Biochemist: This site mixes greasy and aromatic surface with closely spaced charges of both signs. An antibody has to cover the first without leaving the second poorly matched. The target is a GNAT-family N-acetyltransferase from Rhodobacterales, and the starting binder is an antibody Fv with a heavy and a light chain, each numbered sequentially.

Target: MAEIVVTDPTSLDAGKIGAILSEHVDMTEWHPRVHSRAEEIHFASRMIALGWVRVARLDGAVIGFLACDRHDIVALYIHSGAQRQGVGKTLMLDAKQSKAHLTAWSYAQNIQAQNFYQSEGFTEDHRTDGCQNDLKLPDIKYTWNHNT

Starting heavy and light chains: VH: DVQLQESGPSLVKPSQTLSLTCSVTGDSVAAIQLSWIRKFPGNRLEYMGYVQLMDRKDYNPSLKSRISITRDTSKNQYYLDLNSVTTEDTATYYCANLLENYWGQGTLVTVSA VL: DIVLTQSPATLSVTPGNSVSLSCRASQSIKKSLHWYQQKSHESPRLLIKAASTLESGIPSRFSGSGSGTDFTLSINSVETEDFGMYFCQQFYDLLVTFGGGTKLEIK

Here is the predicted structure of the unmutated complex.
């Protein structure tokens, strides 16, 4: 019985974090690949340096991460082999502990993410046709408030 | 060292689209978060918007219907398009990384008939 | 929007004297405020981070104080190179806003 632990990352975790992001892109049919794997590791390094990242570990291995800029969840991704084990809920609980509110965006085609945010007490704020994102895919803004 | 340099027209006619380029050296435009800020003749600064580190954009609500911010990783350039300009859009336009604190030199754009 | 109100709009000072510039926020922003200097024909230059932390390379005659809604930039013994515009900027919210500025000019 292994326990999921949320910790700060080290700079050495950038490769693992980038790999989780790259794997999500590769496995998601509707998600075009617009960035190289090397660029995605560079994203991870930059997010770590900005202090945005918390990682979920199982037996020392990075199995997911959440990046948050102030109140905005920039990224939340779980390793494919760790899906449905409460990793996302554990990362989200960690993020909620110090925040009065959070925001997040999900592509409209990402039903799994929408269901997750709804189950975590987020509500839909509005939708766009995607004109403001790089992929030009419809997206949805979600909000969560600690004390409604 | 990261350097930012704005370029584009210095004069634009009302109702046209203002298009500016920010050229980036010393880092990849795909891996940094850049913003557009403008300074009006009365010295008021206005944050216009940015492209978030990965793939999301956020715009000042006052500009949301007119603004587009994009980037081209192959040219390492960051762009601003502002549609339907009026003389009130006359300003010096800057690209900047507000998270890591570096600014371009700015470019003055005059909107005049 | 978080509104930042700077005062005075213009401050005339003889070099060697000390000055204080005010920035007031419309709601608490804790310490999420930067101070910038902008001289003619230059881009803004960060002076003070997070209300009170002096940026590397900025002279120690500059200092910042305050939290919540009231913030002060102080310049001890103003030098001729210090004349120009001074702006505060909040980063408490994702929608960044700037103060209207204070012009520091020679008396």
């Amino acid at each position: 019985m292994a326990e999921i632990v949320v910790t700060d990352p080290t700079s050495l975790d950038a490769g693992k974090i980038g790999a989780i992001l790259s794997e999500h892109v590769d496995m998601t049919e509707w998600h075009p690949r617009v960035h190289s794997r090397a660029e995605e590791i560079h994203f991870a390094s930059r997010m770590i340096a900005l202090g945005w990242v918390r990682v979920a570990r199982l037996d020392g291995a990075v199995i997911g991460f959440l990046a948050c800029d102030r109140h905005d969840i920039v990224a939340l991704y779980i390793h494919s082999g760790a899906q449905r084990q409460g990793v996302g809920k554990t990362l989200m609980l960690d993020a909620k502990q110090s925040k009065a509110h959070l925001t997040a965006w999900s592509y409209a085609q990402n039903i799994q993410a929408q269901n997750f945010y709804q189950s975590e007490g987020f509500t839909e704020d509005h939708r766009t046709d995607g004109c403001q994102n790089d992929l030009k895919l419809p997206d949805i803004k979600y909000t969560w408030n600690h004390n409604t | 060292d990261v350097q930012l340099q704005e370029s584009g027209p210095s004069l634009v006619k009302p109702s046209q689209t203002l298009s500016l380029t920010c050229s980036v050296t010393g880092d990849s435009v795909a891996a940094i978060q850049l913003s557009w800020i403008r300074k009006f003749p009365g010295n008021r600064l206005e944050y216009m918007g940015y492209v978030q580190l990965m793939d999301r954009k956020d715009y000042n609500p006052s500009l949301k219907s007119r603004i587009s911010i994009t980037r081209d990783t192959s040219k390492n350039q960051y762009y601003l398009d502002l549609n339907s300009v009026t003389t009130e859009d006359t300003a010096t336009y800057y690209c900047a990384n507000l998270l890591e604190n570096y600014w371009g030199q700015g470019t003055l754009v005059t909107v005049s008939a | 929007d978080i509104v930042l109100t700077q005062s005075p709009a213009t401050l005339s000072v003889t070099p060697g004297n000390s000055v204080s510039l005010s920035c007031r926020a419309s709601q608490s922003i804790k310490k999420s405020l930067h101070w910038y200097q902008q001289k003619s024909h230059e881009s803004p230059r960060l002076l003070i981070k997070a209300a009170s932390t002096l940026e590397s390379g900025i002279p120690s005659r500059f200092s910042g104080s305050g939290s919540g809604t009231d913030f002060t930039l102080s310049i001890n013994s103003v030098e001729t190179e210090d004349f120009g515009m001074y702006f505060c900027q909040q980063f408490y919210d994702l929608l960044v806003t700037f103060g209207g500025g204070t012009k520091l000019e020679i008396k």

Structural biologist: One caution applies throughout: the structures are models, and every change in binding is a computed forecast that no experiment has tested. Each variant is compared with the reference, meaning the best-ranked design so far.

Biochemist: Take CDR-H1 first. What does tryptophan in place of heavy Ala31 do?

Structural biologist: Predicted affinity hardly moves, so the reference stays. Ala31 rests against the target's His42 and makes a backbone hydrogen bond to its Arg46. Trp31 covers the target's Glu39, His42 and Phe43 but loses that bond. Heavy Lys57 also loses its salt bridge, a pairing of opposite charges, with the target's Asp134. The added aromatic surface is probably offset by these losses.

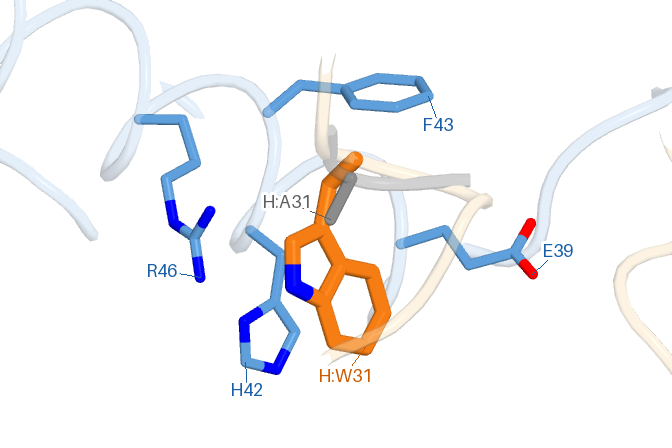
Heavy Ala31 (gray) and the tryptophan that replaces it (orange), with the target's Glu39, His42, Phe43 and Arg46 in blue. Only one of the repeated predictions is pictured each time, with dashes for its possible hydrogen bonds; the text counts only contacts that most of the models share.

Biochemist: And in CDR-L3, tyrosine in place of light Phe91?

Structural biologist: The variant ranks level with the reference, which is kept. Either residue makes a backbone hydrogen bond to the target's Arg70. The mutation adds only a hydroxyl to the ring, and that hydroxyl finds no partner on the target, which may be why so little changes.

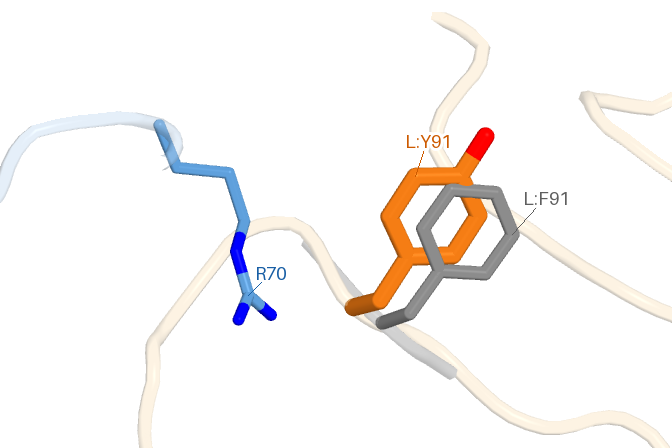
Tyrosine in place of light Phe91, near the target's Arg70.

Biochemist: In CDR-H2, consider histidine in place of heavy Lys57.

Structural biologist: The predicted effect is close to nil, and the reference is unchanged. Lys57 pairs with the target's Asp134 but lies near its like-charged Lys136. His57 gives up the salt bridge, while its side chain hydrogen-bonds to the backbone of the target's Gln132 and touches Asn133 and Asp134. The backbone-to-backbone bond with Gln132 survives, so gains and losses plausibly cancel.

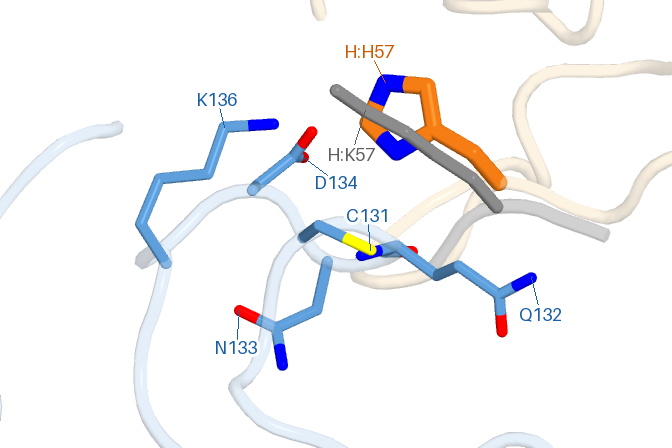
Histidine in place of heavy Lys57, with the target's Cys131, Gln132, Asn133, Asp134 and Lys136.

Biochemist: Back at light Phe91, what about tryptophan?

Structural biologist: This one is expected to hurt, so the reference holds. Trp91 keeps the backbone bond to the target's Arg70 and lies against that residue too. Light Tyr92 and Asp93 even gain contacts with the target's His71 and His101. The contacts don't explain the drop.

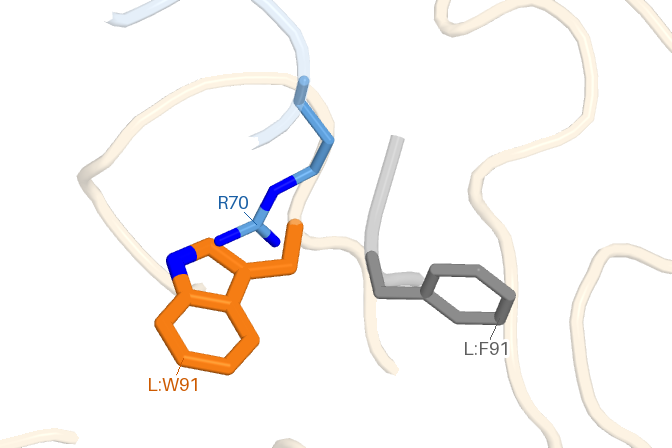
Tryptophan in place of light Phe91, beside the target's Arg70.

Biochemist: Next, methionine in place of heavy Gln33, in CDR-H1.

Structural biologist: Computed binding stays about where it was, and the reference remains. Gln33 only grazes the target's Trp52, whereas Met33 sits firmly against it. Greasy contact with an aromatic ring is sensible chemistry, but here it brings no predicted gain.

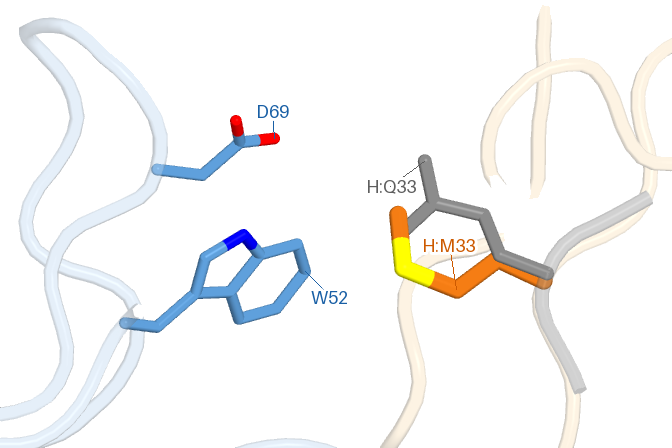
Methionine in place of heavy Gln33, near the target's Trp52 and Asp69.

Biochemist: Then phenylalanine in place of heavy Asp58, in CDR-H2.

Structural biologist: Predicted affinity rises, and this variant becomes the reference. Asp58 has no lasting contact with the target. Phe58 makes only light contact with the target's Asp72 and Trp105, and heavy Tyr59 loses its packing against Gln132. One possible reason is that the mutation removes a negative charge from the neighborhood of the target's acidic Asp72.

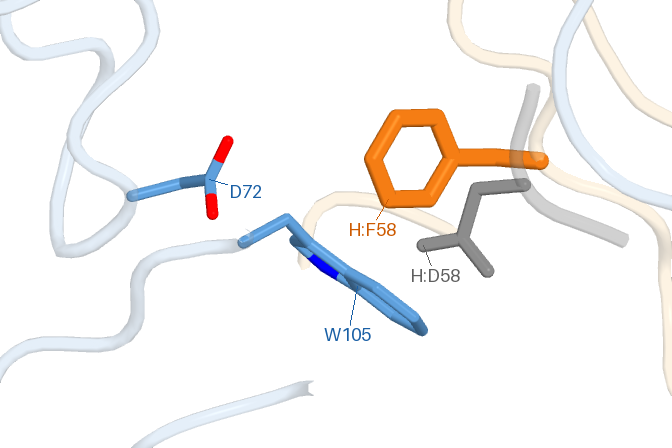
Phenylalanine in place of heavy Asp58, near the target's Asp72 and Trp105.

Biochemist: With Phe58 in place, try aspartate for light Phe91.

Structural biologist: The variant ranks worse and is set aside. Asp91 retains the backbone bond to the target's Arg70 and adds a salt bridge to the same residue. On paper that looks favorable, so the listed contacts leave the result unexplained. A new charge pair is evidently no guarantee of better predicted binding.

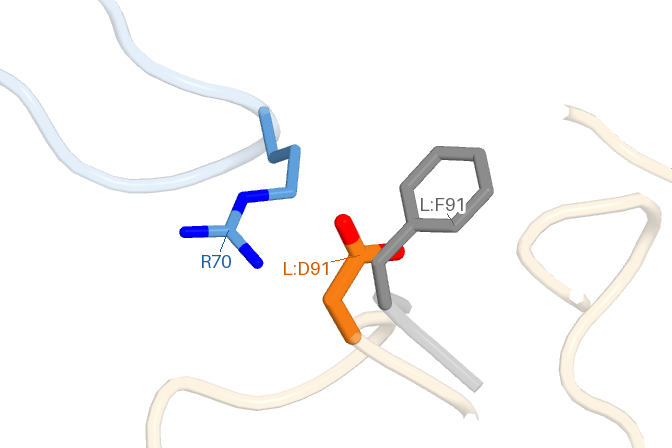
Aspartate in place of light Phe91, facing the target's Arg70.

Biochemist: Now two mutations together: isoleucine in place of heavy Ala30, in CDR-H1, and glycine in place of heavy Asp55, in CDR-H2.

Structural biologist: Computed binding goes up, and the pair is carried forward in the new reference. Ala30 touches the target's Glu39; Ile30 instead reaches His35 and Phe43. Asp55 hydrogen-bonds to the target's His35 but also sits near the like-charged Asp134, and Gly55 leaves only faint contacts there. Extra greasy surface and relief of charge repulsion could each contribute, but with both changed at once, neither can be credited.

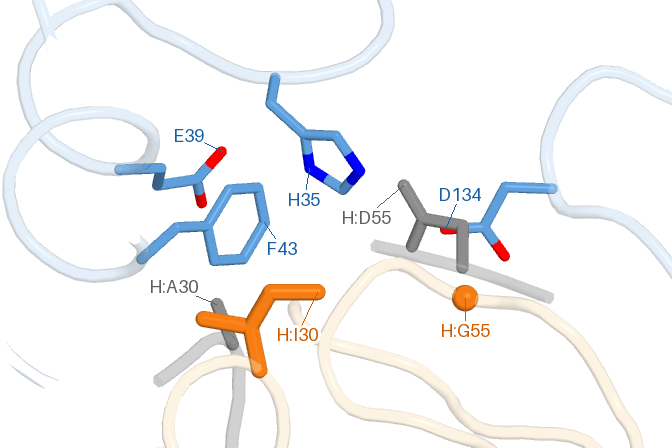
Isoleucine in place of heavy Ala30 and glycine in place of heavy Asp55, with the target's His35, Glu39, Phe43 and Asp134.

Biochemist: What follows from histidine in place of heavy Tyr59, also in CDR-H2?

Structural biologist: Predicted affinity falls, so Tyr59 stays. The tyrosine lies against the target's Gln132, while His59 scarcely reaches it. The smaller side chain probably covers less of that residue.

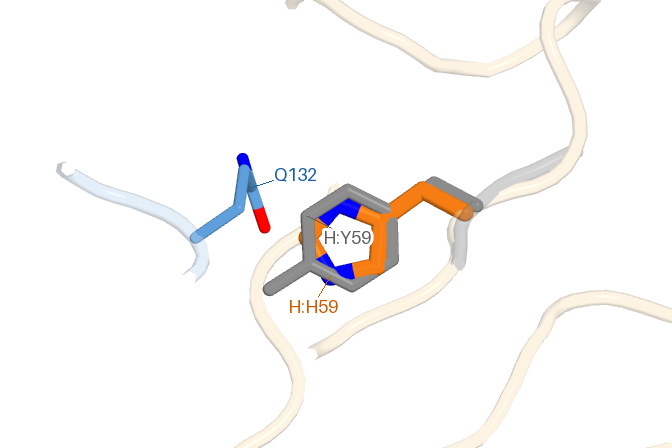
Histidine in place of heavy Tyr59, near the target's Gln132.

Biochemist: Return to heavy Ala31, this time with phenylalanine.

Structural biologist: The predicted effect is positive, and Phe31 joins the reference. Where Ala31 offers mainly its backbone bond to the target's Arg46, Phe31 keeps that bond and also covers Glu39, His42 and Phe43. Heavy Leu53 and Met54 each lose a contact. Added aromatic surface without loss of the backbone bond is a likely reason. Trp31 lost that bond, although it was tested in an earlier reference.

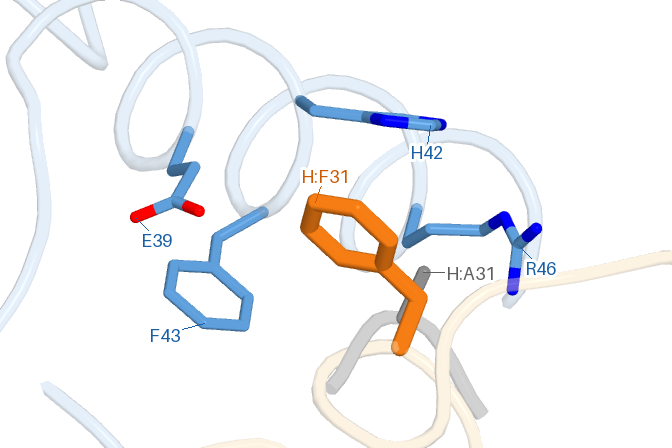
Phenylalanine in place of heavy Ala31, with the target's Glu39, His42, Phe43 and Arg46.

Biochemist: Another pair: methionine in place of heavy Arg56, in CDR-H2, and glutamine in place of light Leu94, in CDR-L3.

Structural biologist: This variant ranks far worse, and the reference stands. Arg56 lies against the target's Trp105 and forms a salt bridge with its Asp139; Met56 keeps only the Trp105 contact. Gln94 still touches the target's Asp72 and adds Arg70. Losing the charge pair is a natural suspect, but this test alone cannot separate the two mutations.

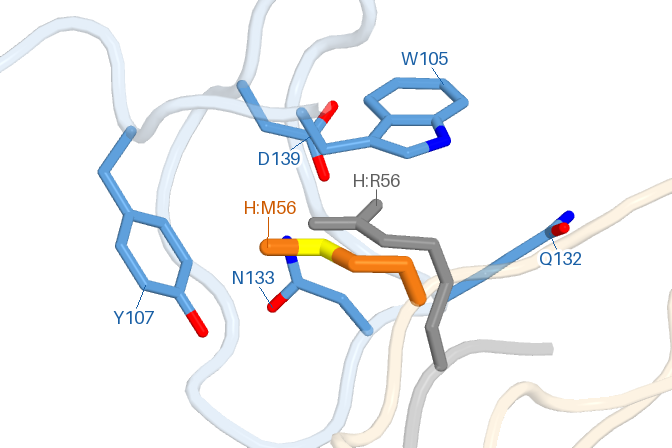
Methionine in place of heavy Arg56, with the target's Trp105, Tyr107, Gln132, Asn133 and Asp139.

Biochemist: What about methionine in place of light Glu55, in CDR-L2?

Structural biologist: No real change is predicted, and the reference is kept. Neither Glu55 nor Met55 has a steady contact with the target, so the side chain is probably too remote to matter much.

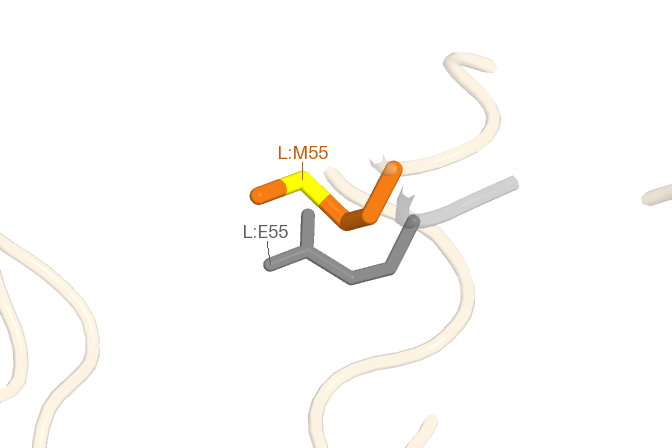
Methionine in place of light Glu55, with no target residue close enough to be drawn.

Biochemist: Heavy Arg56 again, now alone, with tyrosine.

Structural biologist: Computed binding goes down sharply, so Arg56 remains. Tyr56 touches the target's Trp105, Tyr107 and Asp139, yet it cannot replace the salt bridge to Asp139. Heavy Lys57 also loses its backbone-to-backbone bond with Gln132. With light Leu94 untouched, this suggests that arginine's positive charge matters here, and that more aromatic contact doesn't compensate.

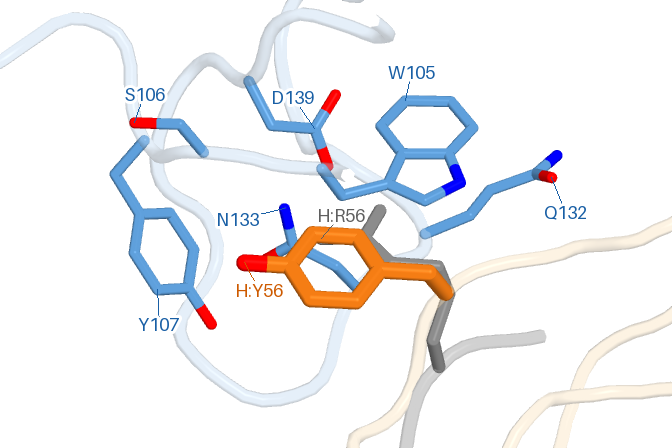
Tyrosine in place of heavy Arg56, with the target's Trp105, Ser106, Tyr107, Gln132, Asn133 and Asp139.

Biochemist: And light Leu94 alone, replaced by valine?

Structural biologist: The variant ranks about even, leaving the reference as it is. Leu94 rests on the target's Asp72; the shorter Val94 only brushes Asp69, Arg70 and Asp72. Light Tyr92 gains a backbone hydrogen bond to the target's His71, which may make up for the weaker contact.

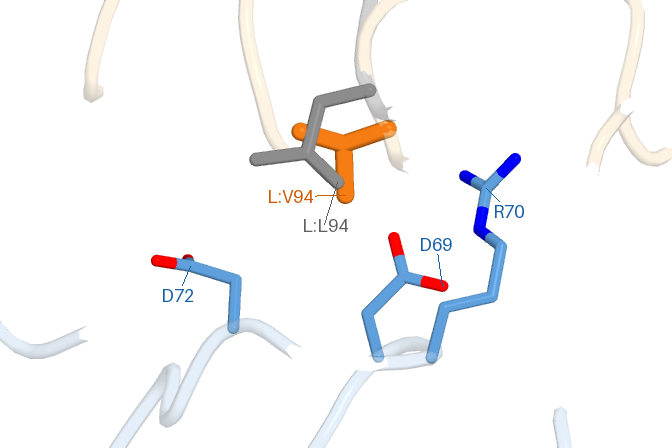
Valine in place of light Leu94, near the target's Asp69, Arg70 and Asp72.

Biochemist: Proline in place of heavy Gln33?

Structural biologist: It is expected to help, and Pro33 enters the reference. Gln33 has slight contact with the target's Trp52 and Asp69, and Pro33 has little with Arg46. The larger changes are nearby: heavy Phe31 now lies against Arg46, and heavy Tyr50 and Gln52 hydrogen-bond to Asp69. Heavy Asp27 loses its salt bridge with Arg46, and light Phe91 its backbone bond to Arg70. The benefit may therefore come through neighboring residues rather than proline's own contacts.

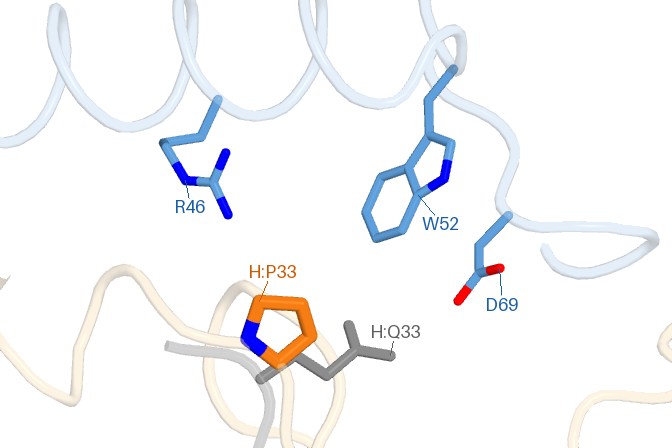
Proline in place of heavy Gln33, with the target's Arg46, Trp52 and Asp69.

Biochemist: In CDR-H3, how does isoleucine in place of heavy Glu100 fare?

Structural biologist: It ranks worse, so the glutamate stays. Glu100 pairs with the target's Arg46 and touches Leu50. Ile100 has no steady contact with the target at all. An uncharged side chain cannot answer Arg46's positive charge, which probably accounts for some of the loss.

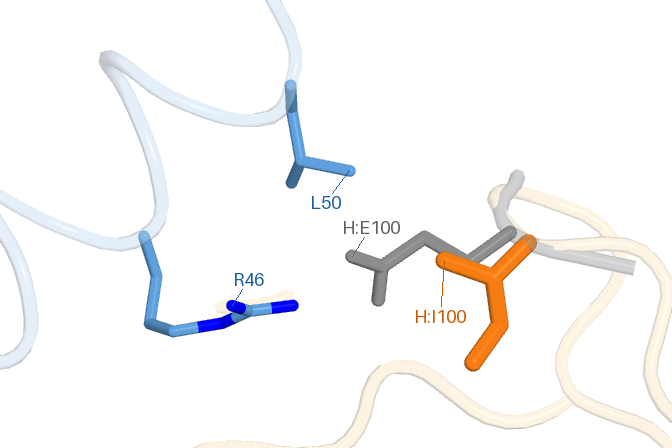
Isoleucine in place of heavy Glu100, near the target's Arg46 and Leu50.

Biochemist: Heavy Lys57 once more, with isoleucine.

Structural biologist: Predicted affinity is essentially flat, and the reference keeps its lysine. Ile57 retains the backbone-to-backbone bond with the target's Gln132, adds another backbone bond to that residue, and removes the like charge near Lys136. As with His57, the backbone link survives, which may be why the side chain can vary.

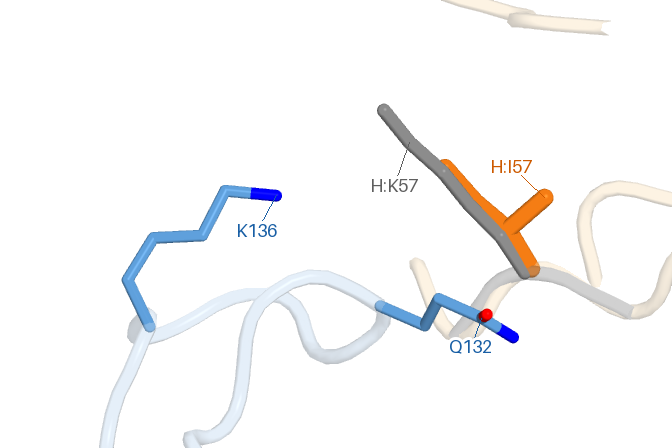
Isoleucine in place of heavy Lys57, near the target's Gln132 and Lys136.

Biochemist: Which design ends up on top, then?

Structural biologist: The reference carrying heavy Ile30, Phe31, Pro33, Gly55 and Phe58, with the light chain unchanged. It is predicted to bind far better than the start, and its modelled interface is confident.

Best heavy and light chains: VH: DVQLQESGPSLVKPSQTLSLTCSVTGDSVIFIPLSWIRKFPGNRLEYMGYVQLMGRKFYNPSLKSRISITRDTSKNQYYLDLNSVTTEDTATYYCANLLENYWGQGTLVTVSA VL: DIVLTQSPATLSVTPGNSVSLSCRASQSIKKSLHWYQQKSHESPRLLIKAASTLESGIPSRFSGSGSGTDFTLSINSVETEDFGMYFCQQFYDLLVTFGGGTKLEIK

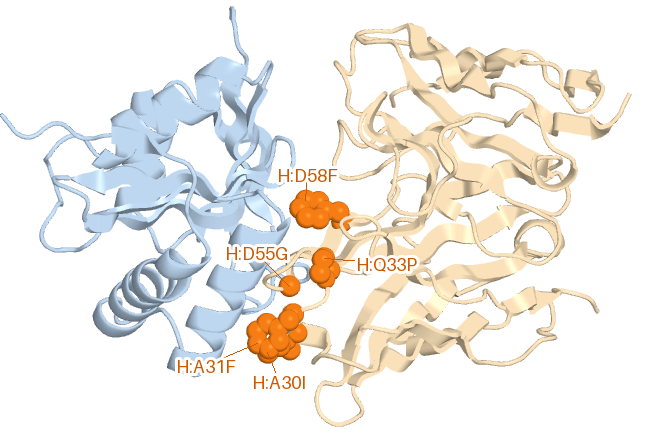
The whole final complex, with the target in pale blue, the binder in pale orange, and the side chains that differ from the start as orange spheres.

Biochemist: So what does this target want from a binder?

Structural biologist: The predictions favor matched charges at two heavy-chain positions. Position 56 wants arginine, opposite the target's Asp139, and position 100 wants glutamate, opposite Arg46. Avoid neutral replacements at either, even ones that keep or add contact with Trp105.

Around the target's Glu39, His42 and Phe43, heavy position 31 favors phenylalanine, while tryptophan brought no gain. Isoleucine at 30 and glycine at 55 are favored only as a pair. Phenylalanine suits 58 better than aspartate, and proline suits 33, where methionine was neutral in an earlier reference. Tyrosine is preferred to histidine at 59, against Gln132.

Other positions are more forgiving. Heavy 57 accepts lysine, histidine or isoleucine, and light 94 accepts leucine or valine. Light 91 takes phenylalanine or tyrosine, but tryptophan and aspartate are best avoided. Heavy Leu53, Met54 and Leu99 supply greasy contacts in the final model, though none was varied.

Above all, don't simply count contacts: several variants gained them and were still predicted to bind no better, or worse.